User: A phenylalanine sits on a helix near the end of my target, a glutamyl-tRNA amidotransferase from Gammaproteobacteria. How does my nanobody meet it?

Target: MTSSFKLDEDFEYFLEKFSTPFEQVPCSTETINRYKGKLPSRLLEYWREYGFCGFHDGLFWIVNPEDFEDIVDEWLSPTDILDHDIYHVFARNAFGDLFLWGEETGQKYKLSTSKGWIIEREGDPRPEHNSRIEWFFGGQTIDLHDIDDEDDNPLFEQCVKNLGALKSDEMFGFVPSLIAGGETKLENIHKVNIFVHLSLLAQFGQIEVLDKNALRKKAFGL

Starting nanobody: QVKLEESGGGLVQAGGSLRLSCAASGSILKFLFMGWFRQAPGKEREFVADIWIEDGAIYYADSVKGRFTIYRDNYKNTVYLQMNSLKPEDTAVYYCNALDNTSLRAYWGQGTQVTVSS

In silico complex, binder last:
């Protein structure tokens, strides 16, 4: 067996930063066939090679979109977003950010579930082109997915020390939730079931869709 | 704690150029976006330009489009604003800003004065 056939340079760079995957679940041929022509062929190649898996004690996950269909519906159905495309969660992180791929629009929406925000981007004019998904993985860093407390101390490593690494169905959730006025503090973080927690957050009815202008106004005023 | 430090302001003749720099004390890769606002005396603070870190998207206010260029150097954790064809109405204190991608905490620099004389 030769090691000469690595995946693309961007994914190899992602692996340098996030190390080897754990909790790997092989991707079945049935699952590949379900998403063929709907998601970039490069993402399906990642699934063939690594399956669905976690990285860095559960900080970042390549997920099976089928497992998140109900969550997508719960979070997006109060909006008009589902009128425009079909969206699939292809990645998530330890704190419940969900990375969506639209069949016609690519990376148009990201769910910041801890904040109750749906962050709207421009999307991709050619979502079937593999370069966008390659750049997505090449651009990921540990710091991008961590949360700092009010004193700028990163929280993920301490969560792992206190609560252990995450399993594929687990996340670090704030209790009380940040949506309900909870504080970004280590003692408020619990290891929770991701599907139960995200479903509960969706049900509290405080979801905002923020395009780039709205997000600037929210963060900095006008 | 992240700090943003602006430099490059000063006095310039109309039609001239300046380059502003905003250096972050930590990695800019953790930001959702970095950019610039400005505030002229007696006026409200207004958006100038920003760059969105994940996808590289760049946005300009209409008043500066075509004259100003924003770009970044991830290695130096710095964002630049090249200001060409400067006009007296560009006179303002220019503030660097950034938004943390995950906590959504907002950061501001202390500002740098740009004065464009007629």

Reply: That is the target's Phe220, surrounded by binder residues including Phe33, Phe37 and Trp108, numbered sequentially along each chain rather than by an antibody scheme. The same helix offers Lys212 and Arg216 to acidic residues in the binder's CDR2, while CDR1 and CDR3 reach an acidic target stretch from Asp143 to Asp152. All structures and changes in binding here are computed, with none measured experimentally.

User: What happens on changing the binder's threonine 102 to leucine?

Reply: Thr102, in CDR3, hydrogen-bonds to the target backbone at Leu144 and Asp146 and rests against Asp146 and Ile147. The variant scores below the starting design. Leucine lies against target residues His145 to Ile147, but its side chain cannot hydrogen-bond, which probably explains the loss.

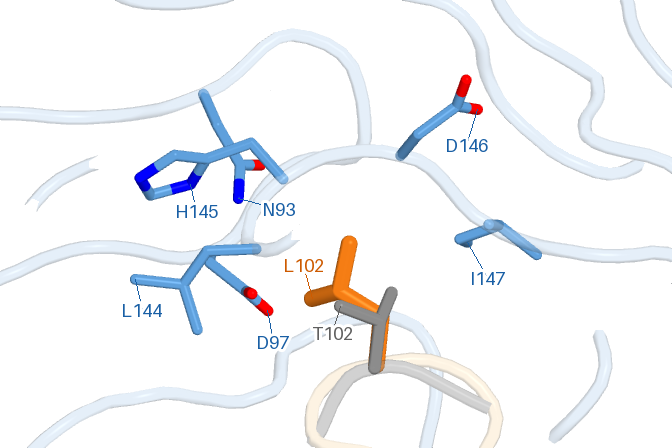
Threonine 102 to leucine near target Leu144 to Ile147, with the old side chain gray, the new one orange and target residues blue. In every panel, a dashed line is a polar contact in that particular model; a bond that most other predictions lack is treated as absent in the text.

User: And asparagine 101 to lysine?

Reply: Asn101 of CDR3 hydrogen-bonds to the target's Lys110 and touches its Leu144. Predicted binding is reduced. Lysine keeps the Leu144 contact but loses the bond, plausibly because two positively charged amines make poor partners.

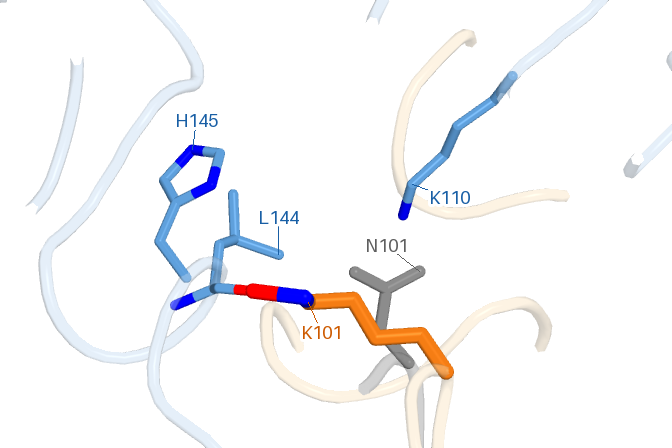
Asparagine 101 to lysine, with target Lys110, Leu144 and His145.

User: What about arginine 105 to lysine?

Reply: This CDR3 arginine forms a salt bridge with target Asp152. The replacement is predicted to be tolerated, scoring about level with the start, and is not kept. Lysine only grazes Asp152, and binder Asp55 loses its bridge to target Lys212, so the contacts do not explain the tolerance.

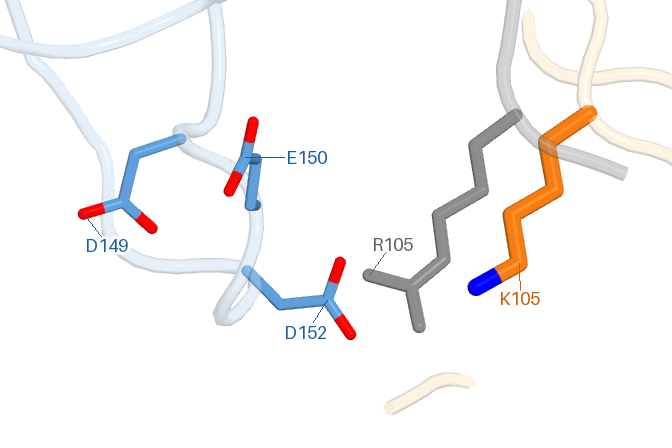
Arginine 105 to lysine, with target Asp149, Glu150 and Asp152.

User: How does leucine 99 to arginine fare?

Reply: Leu99, in CDR3, sits against Leu215 and Ala219 on the target helix. The predicted loss is large. The variant cannot be placed reliably, but burying a charge against this nonpolar patch is a likely cause.

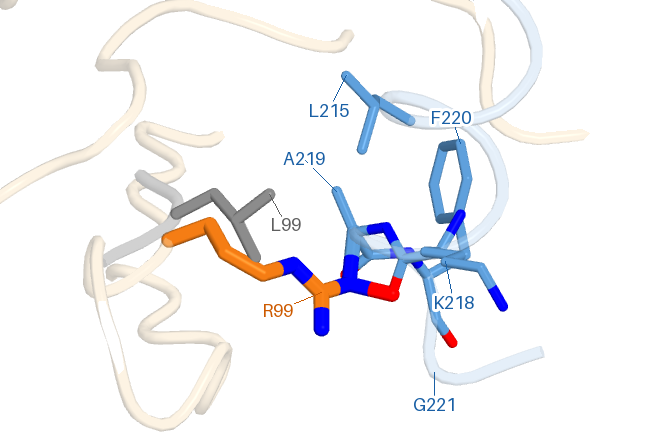
Leucine 99 to arginine, with target Leu215, Ala219 and Phe220.

User: And asparagine 101 to leucine?

Reply: Asn101's target partners are again Lys110 and Leu144. This variant scores below the start, with no dependable binding geometry. Neither leucine nor lysine has a side chain that accepts a hydrogen bond from Lys110, which may account for both results.

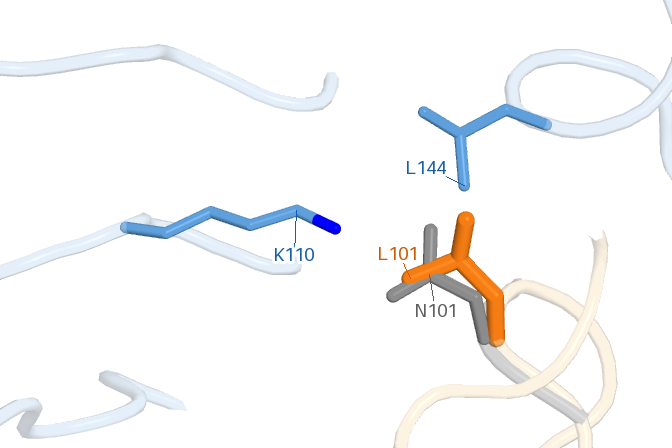
Asparagine 101 to leucine, laid onto the earlier design's pose beside target Lys110 and Leu144.

User: What if leucine 99 to tyrosine comes with threonine 102 to glutamine?

Reply: Leu99 touches target Leu215 and Ala219, while Thr102 bonds to the target backbone at Leu144 and Asp146. The modelled interface improves greatly, and this becomes the best design so far, with both replacements carried forward. Tyr99 lies against target Ala219 and Phe220. Gln102 keeps the Leu144 bond and adds one to target Asp97, plus one through its own backbone to target Lys115. A ring may suit the helix, and a longer polar side chain may reach more partners, but neither replacement can be credited alone.

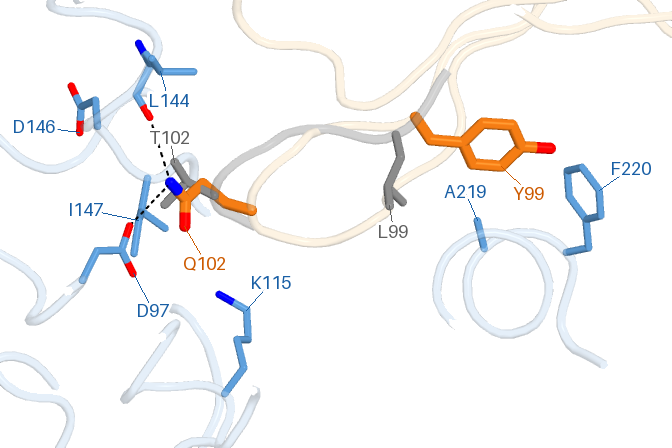
Leucine 99 to tyrosine and threonine 102 to glutamine, with target Asp97, Lys115, Leu144, Ala219 and Phe220.

User: What does lysine 30 to arginine do?

Reply: Lys30, in CDR1, forms a salt bridge with target Asp148. The replacement is predicted to be very damaging relative to the best design so far. No trustworthy pose emerges. Since the charge is unchanged, arginine's broader tip may be the difficulty.

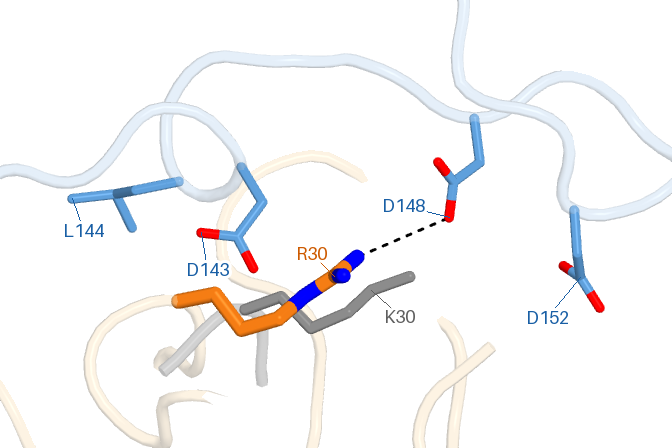
Lysine 30 to arginine, with target Asp143, Asp148 and Asp152.

User: And lysine 30 to arginine with leucine 32 to aspartate?

Reply: Lys30 pairs with target Asp148, and its CDR1 neighbour Leu32 touches target Leu215. Predicted binding is sharply reduced, and the binder's placement is uncertain. Aspartate should be a poor match for a leucine surface, but its effect cannot be separated from the arginine's.

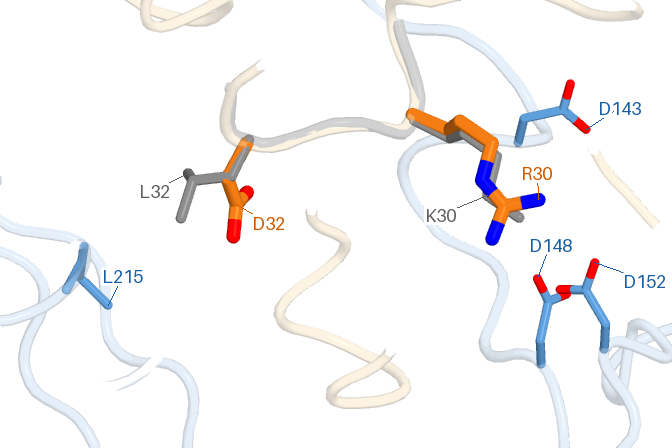
Lysine 30 to arginine and leucine 32 to aspartate, laid onto the earlier design's pose near target Asp148 and Leu215.

User: How about lysine 30 to arginine with alanine 106 to leucine?

Reply: In the best design so far, Lys30 bridges to target Asp148, and Ala106 of CDR3 has no lasting target contact. The result is a predicted loss. Arg30 retains the bridge and Leu106 reaches target Phe220, but other contacts go, including binder Leu32 against target Leu215. Given its result alone, arginine is the likelier cause.

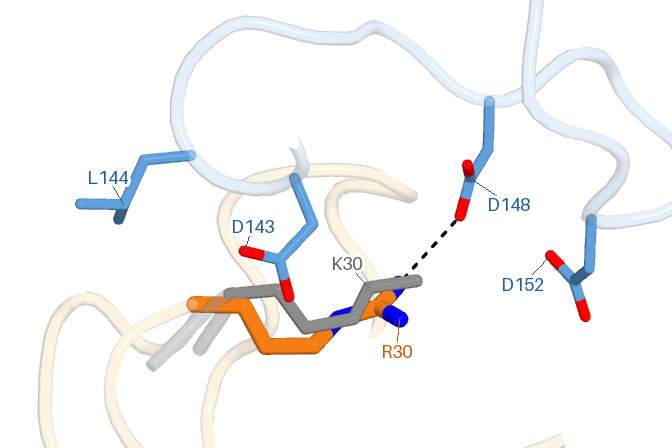
Lysine 30 to arginine in this variant, with target Asp143, Asp148 and Asp152.

User: And alanine 106 to leucine by itself?

Reply: The small Ala106 has no consistent partner on the target. Predicted binding is improved, making this the best design so far, and Leu106 is kept. It reaches target Phe220, probably filling space beside the ring. Binder Asn97 also meets Phe220, while binder Gln102 and Ser103 gain bonds to the target backbone at His145 and Asp148, respectively.

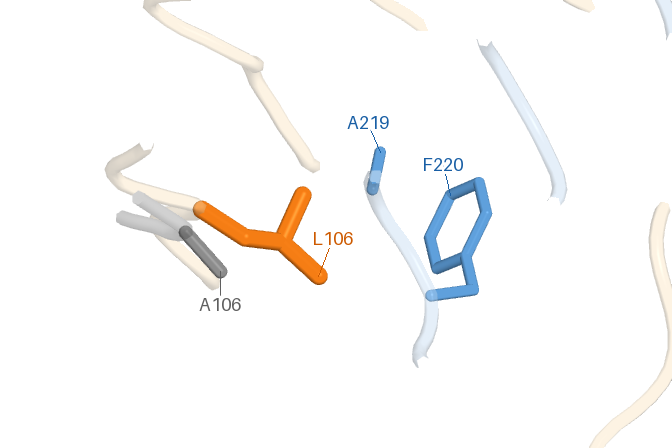
Alanine 106 to leucine, with target Ala219 and Phe220.

User: What about lysine 30 to arginine with alanine 57 to serine?

Reply: Lys30 now touches target Asp143 as well as bridging to Asp148, and Ala57 of CDR2 just brushes target Lys212. The variant scores far below the best design so far. Ser57 hydrogen-bonds to Lys212 and Arg30 keeps the bridge, but the Asp143 contact disappears, as does binder Gln102's bond to target Asp97. Arginine may be disturbing nearby contacts, though serine's share is unknown.

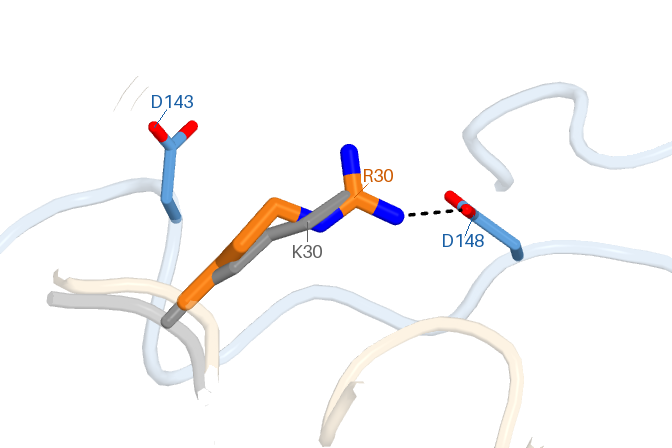
Lysine 30 to arginine, with target Asp143 and Asp148.

User: And lysine 30 to arginine with isoleucine 58 to threonine?

Reply: Lys30 meets target Asp143 and Asp148, whereas Ile58 of CDR2 makes no regular contact. The modelled interface deteriorates badly. Thr58 finds no partner either, and Arg30 still bridges to Asp148, but binder Gln102 loses its bonds to target Asp97 and Lys115. Preserving a salt bridge apparently need not preserve its surroundings.

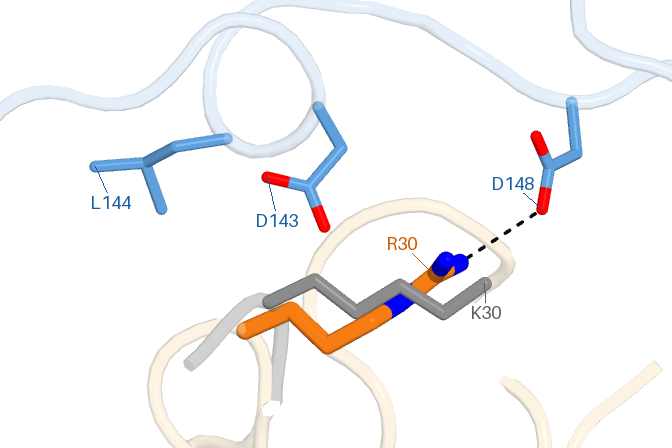
Lysine 30 to arginine, with target Asp143, Leu144 and Asp148.

User: What follows from leucine 106 to phenylalanine?

Reply: Binder Leu106 rests against target Phe220. The replacement brings a large predicted loss. Phenylalanine touches both Ala219 and Phe220 of the target, but binder Asn97 leaves Phe220 and binder Tyr59 leaves target Lys212. The space plausibly fits leucine, with alanine too small and phenylalanine too bulky.

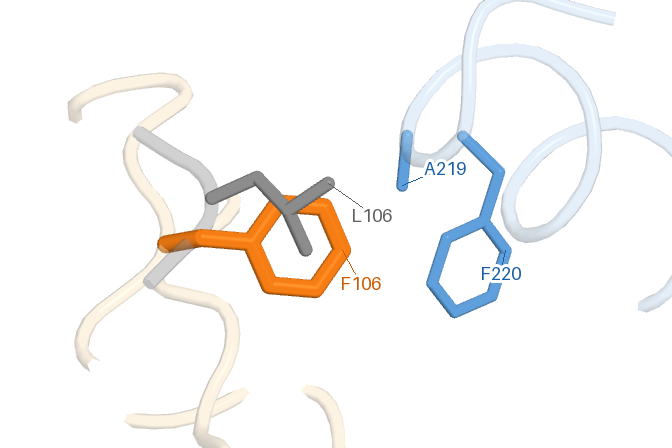
Leucine 106 to phenylalanine, with target Ala219 and Phe220.

User: How does glutamate 54 to isoleucine do?

Reply: Glu54, in CDR2, forms a salt bridge with Arg121 on a target loop. Predicted binding is greatly reduced. Isoleucine makes no stable contact, so losing the charge pair is the likely reason.

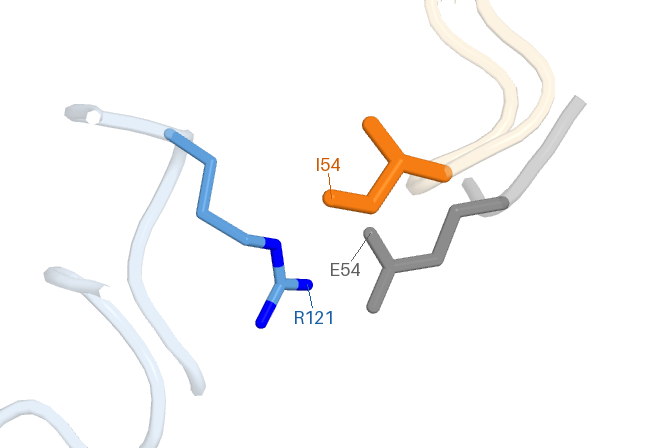
Glutamate 54 to isoleucine, with target Arg121.

User: And tyrosine 59 to glutamine?

Reply: Tyr59 of CDR2 lies against target Lys212 and Arg216. The replacement is predicted to be damaging. Glutamine touches and hydrogen-bonds to Arg216 but gives up Lys212, suggesting that a broad ring across both long side chains is worth more than the new bond.

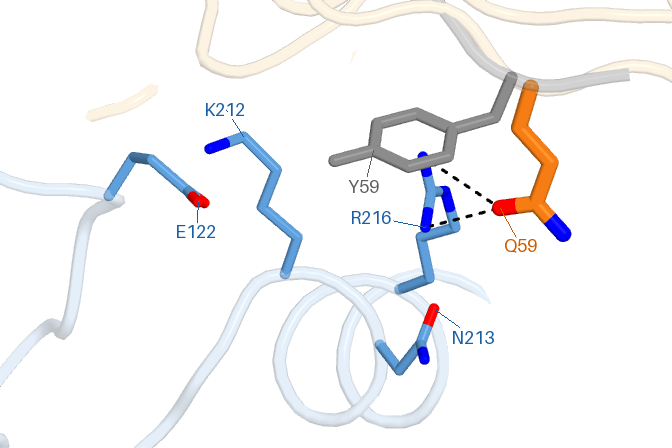
Tyrosine 59 to glutamine, with target Glu122, Lys212 and Arg216.

User: What about tyrosine 99 to leucine with glutamine 102 to asparagine?

Reply: Tyr99 touches target Ala219, and Gln102 bonds to target Asp97, Lys115 and the His145 backbone while resting on Ile147. The variant scores far below the best design so far. Leu99 still touches Ala219, but Asn102 trades all those contacts for a bond to the target's Asp146 backbone. The shorter amide probably lacks the reach, although removing the ring may also contribute.

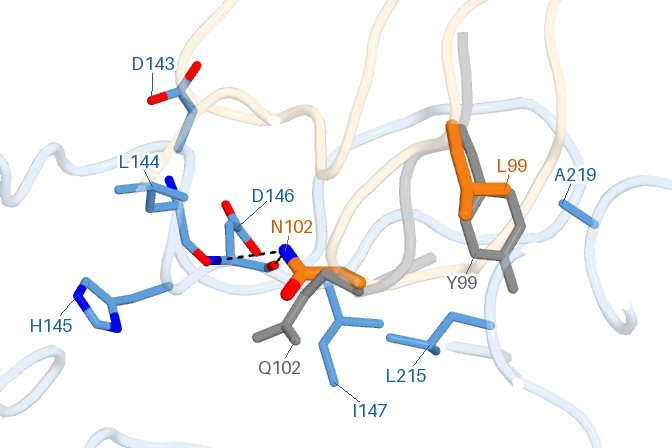
Tyrosine 99 to leucine and glutamine 102 to asparagine, with target His145, Asp146, Ile147 and Ala219.

User: And tyrosine 107 to histidine?

Reply: Tyr107, in CDR3, leans on target Asp152 and hydrogen-bonds to it. The modelled interface deteriorates. Histidine scarcely reaches Asp152, presumably because it is shorter, and binder Gln102 loses its bonds to target Lys115 and His145.

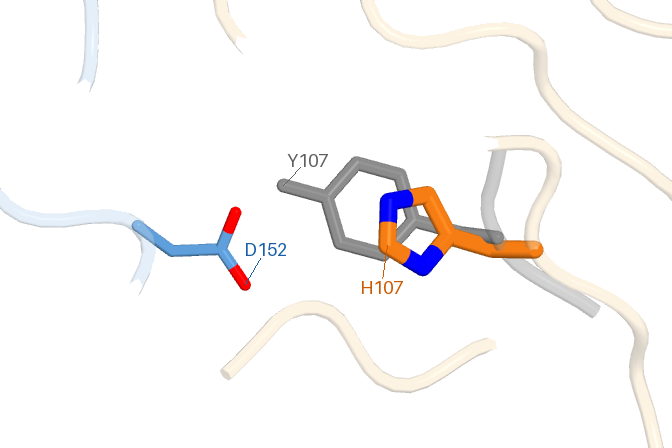
Tyrosine 107 to histidine, with target Asp152.

User: Which design is best overall?

Reply: The one combining leucine 99 to tyrosine, threonine 102 to glutamine and alanine 106 to leucine. It scores far above the start, and its interface is modelled with confidence.

Final nanobody: QVKLEESGGGLVQAGGSLRLSCAASGSILKFLFMGWFRQAPGKEREFVADIWIEDGAIYYADSVKGRFTIYRDNYKNTVYLQMNSLKPEDTAVYYCNAYDNQSLRLYWGQGTQVTVSS

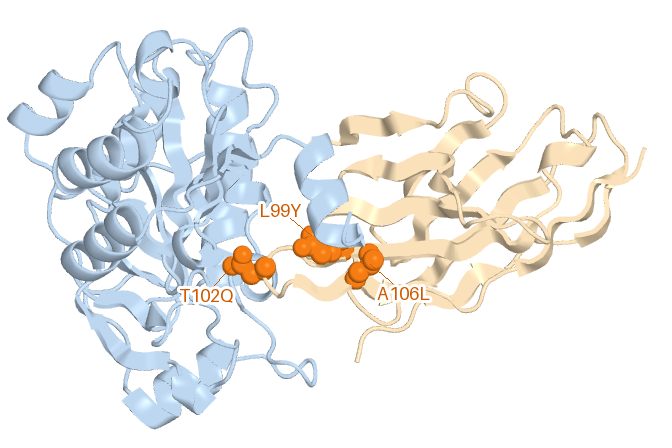
The whole final complex, with the target pale blue, the binder pale orange and side chains that differ from the start as orange spheres.

User: So what does this target want from a binder?

Reply: The predictions favor nonpolar and aromatic cover for the target's Leu215, Ala219 and Phe220, supplied by binder Leu32, Phe33, Phe37, Tyr99, Trp108 and a medium-sized Leu106. In CDR2, they favor acidic Asp50, Glu54 and Asp55 facing target Arg216, Arg121 and Lys212, with the binder's Trp52 and Tyr59 rings along the helix, though only positions 54 and 59 of these are varied. Toward the target's acidic stretch, they favor Lys30, Tyr107 and a long, polar Gln102, whose benefit is seen only together with Tyr99. Binder position 105 tolerates lysine in the starting design.

They disfavor arginine at binder positions 30 and 99, phenylalanine at 106, lysine or leucine at 101, and nonpolar replacements for the polar contacts at 54 and 102. Even a replacement that keeps its charge or adds a contact can reduce predicted binding, so size and reach deserve as much attention as chemistry.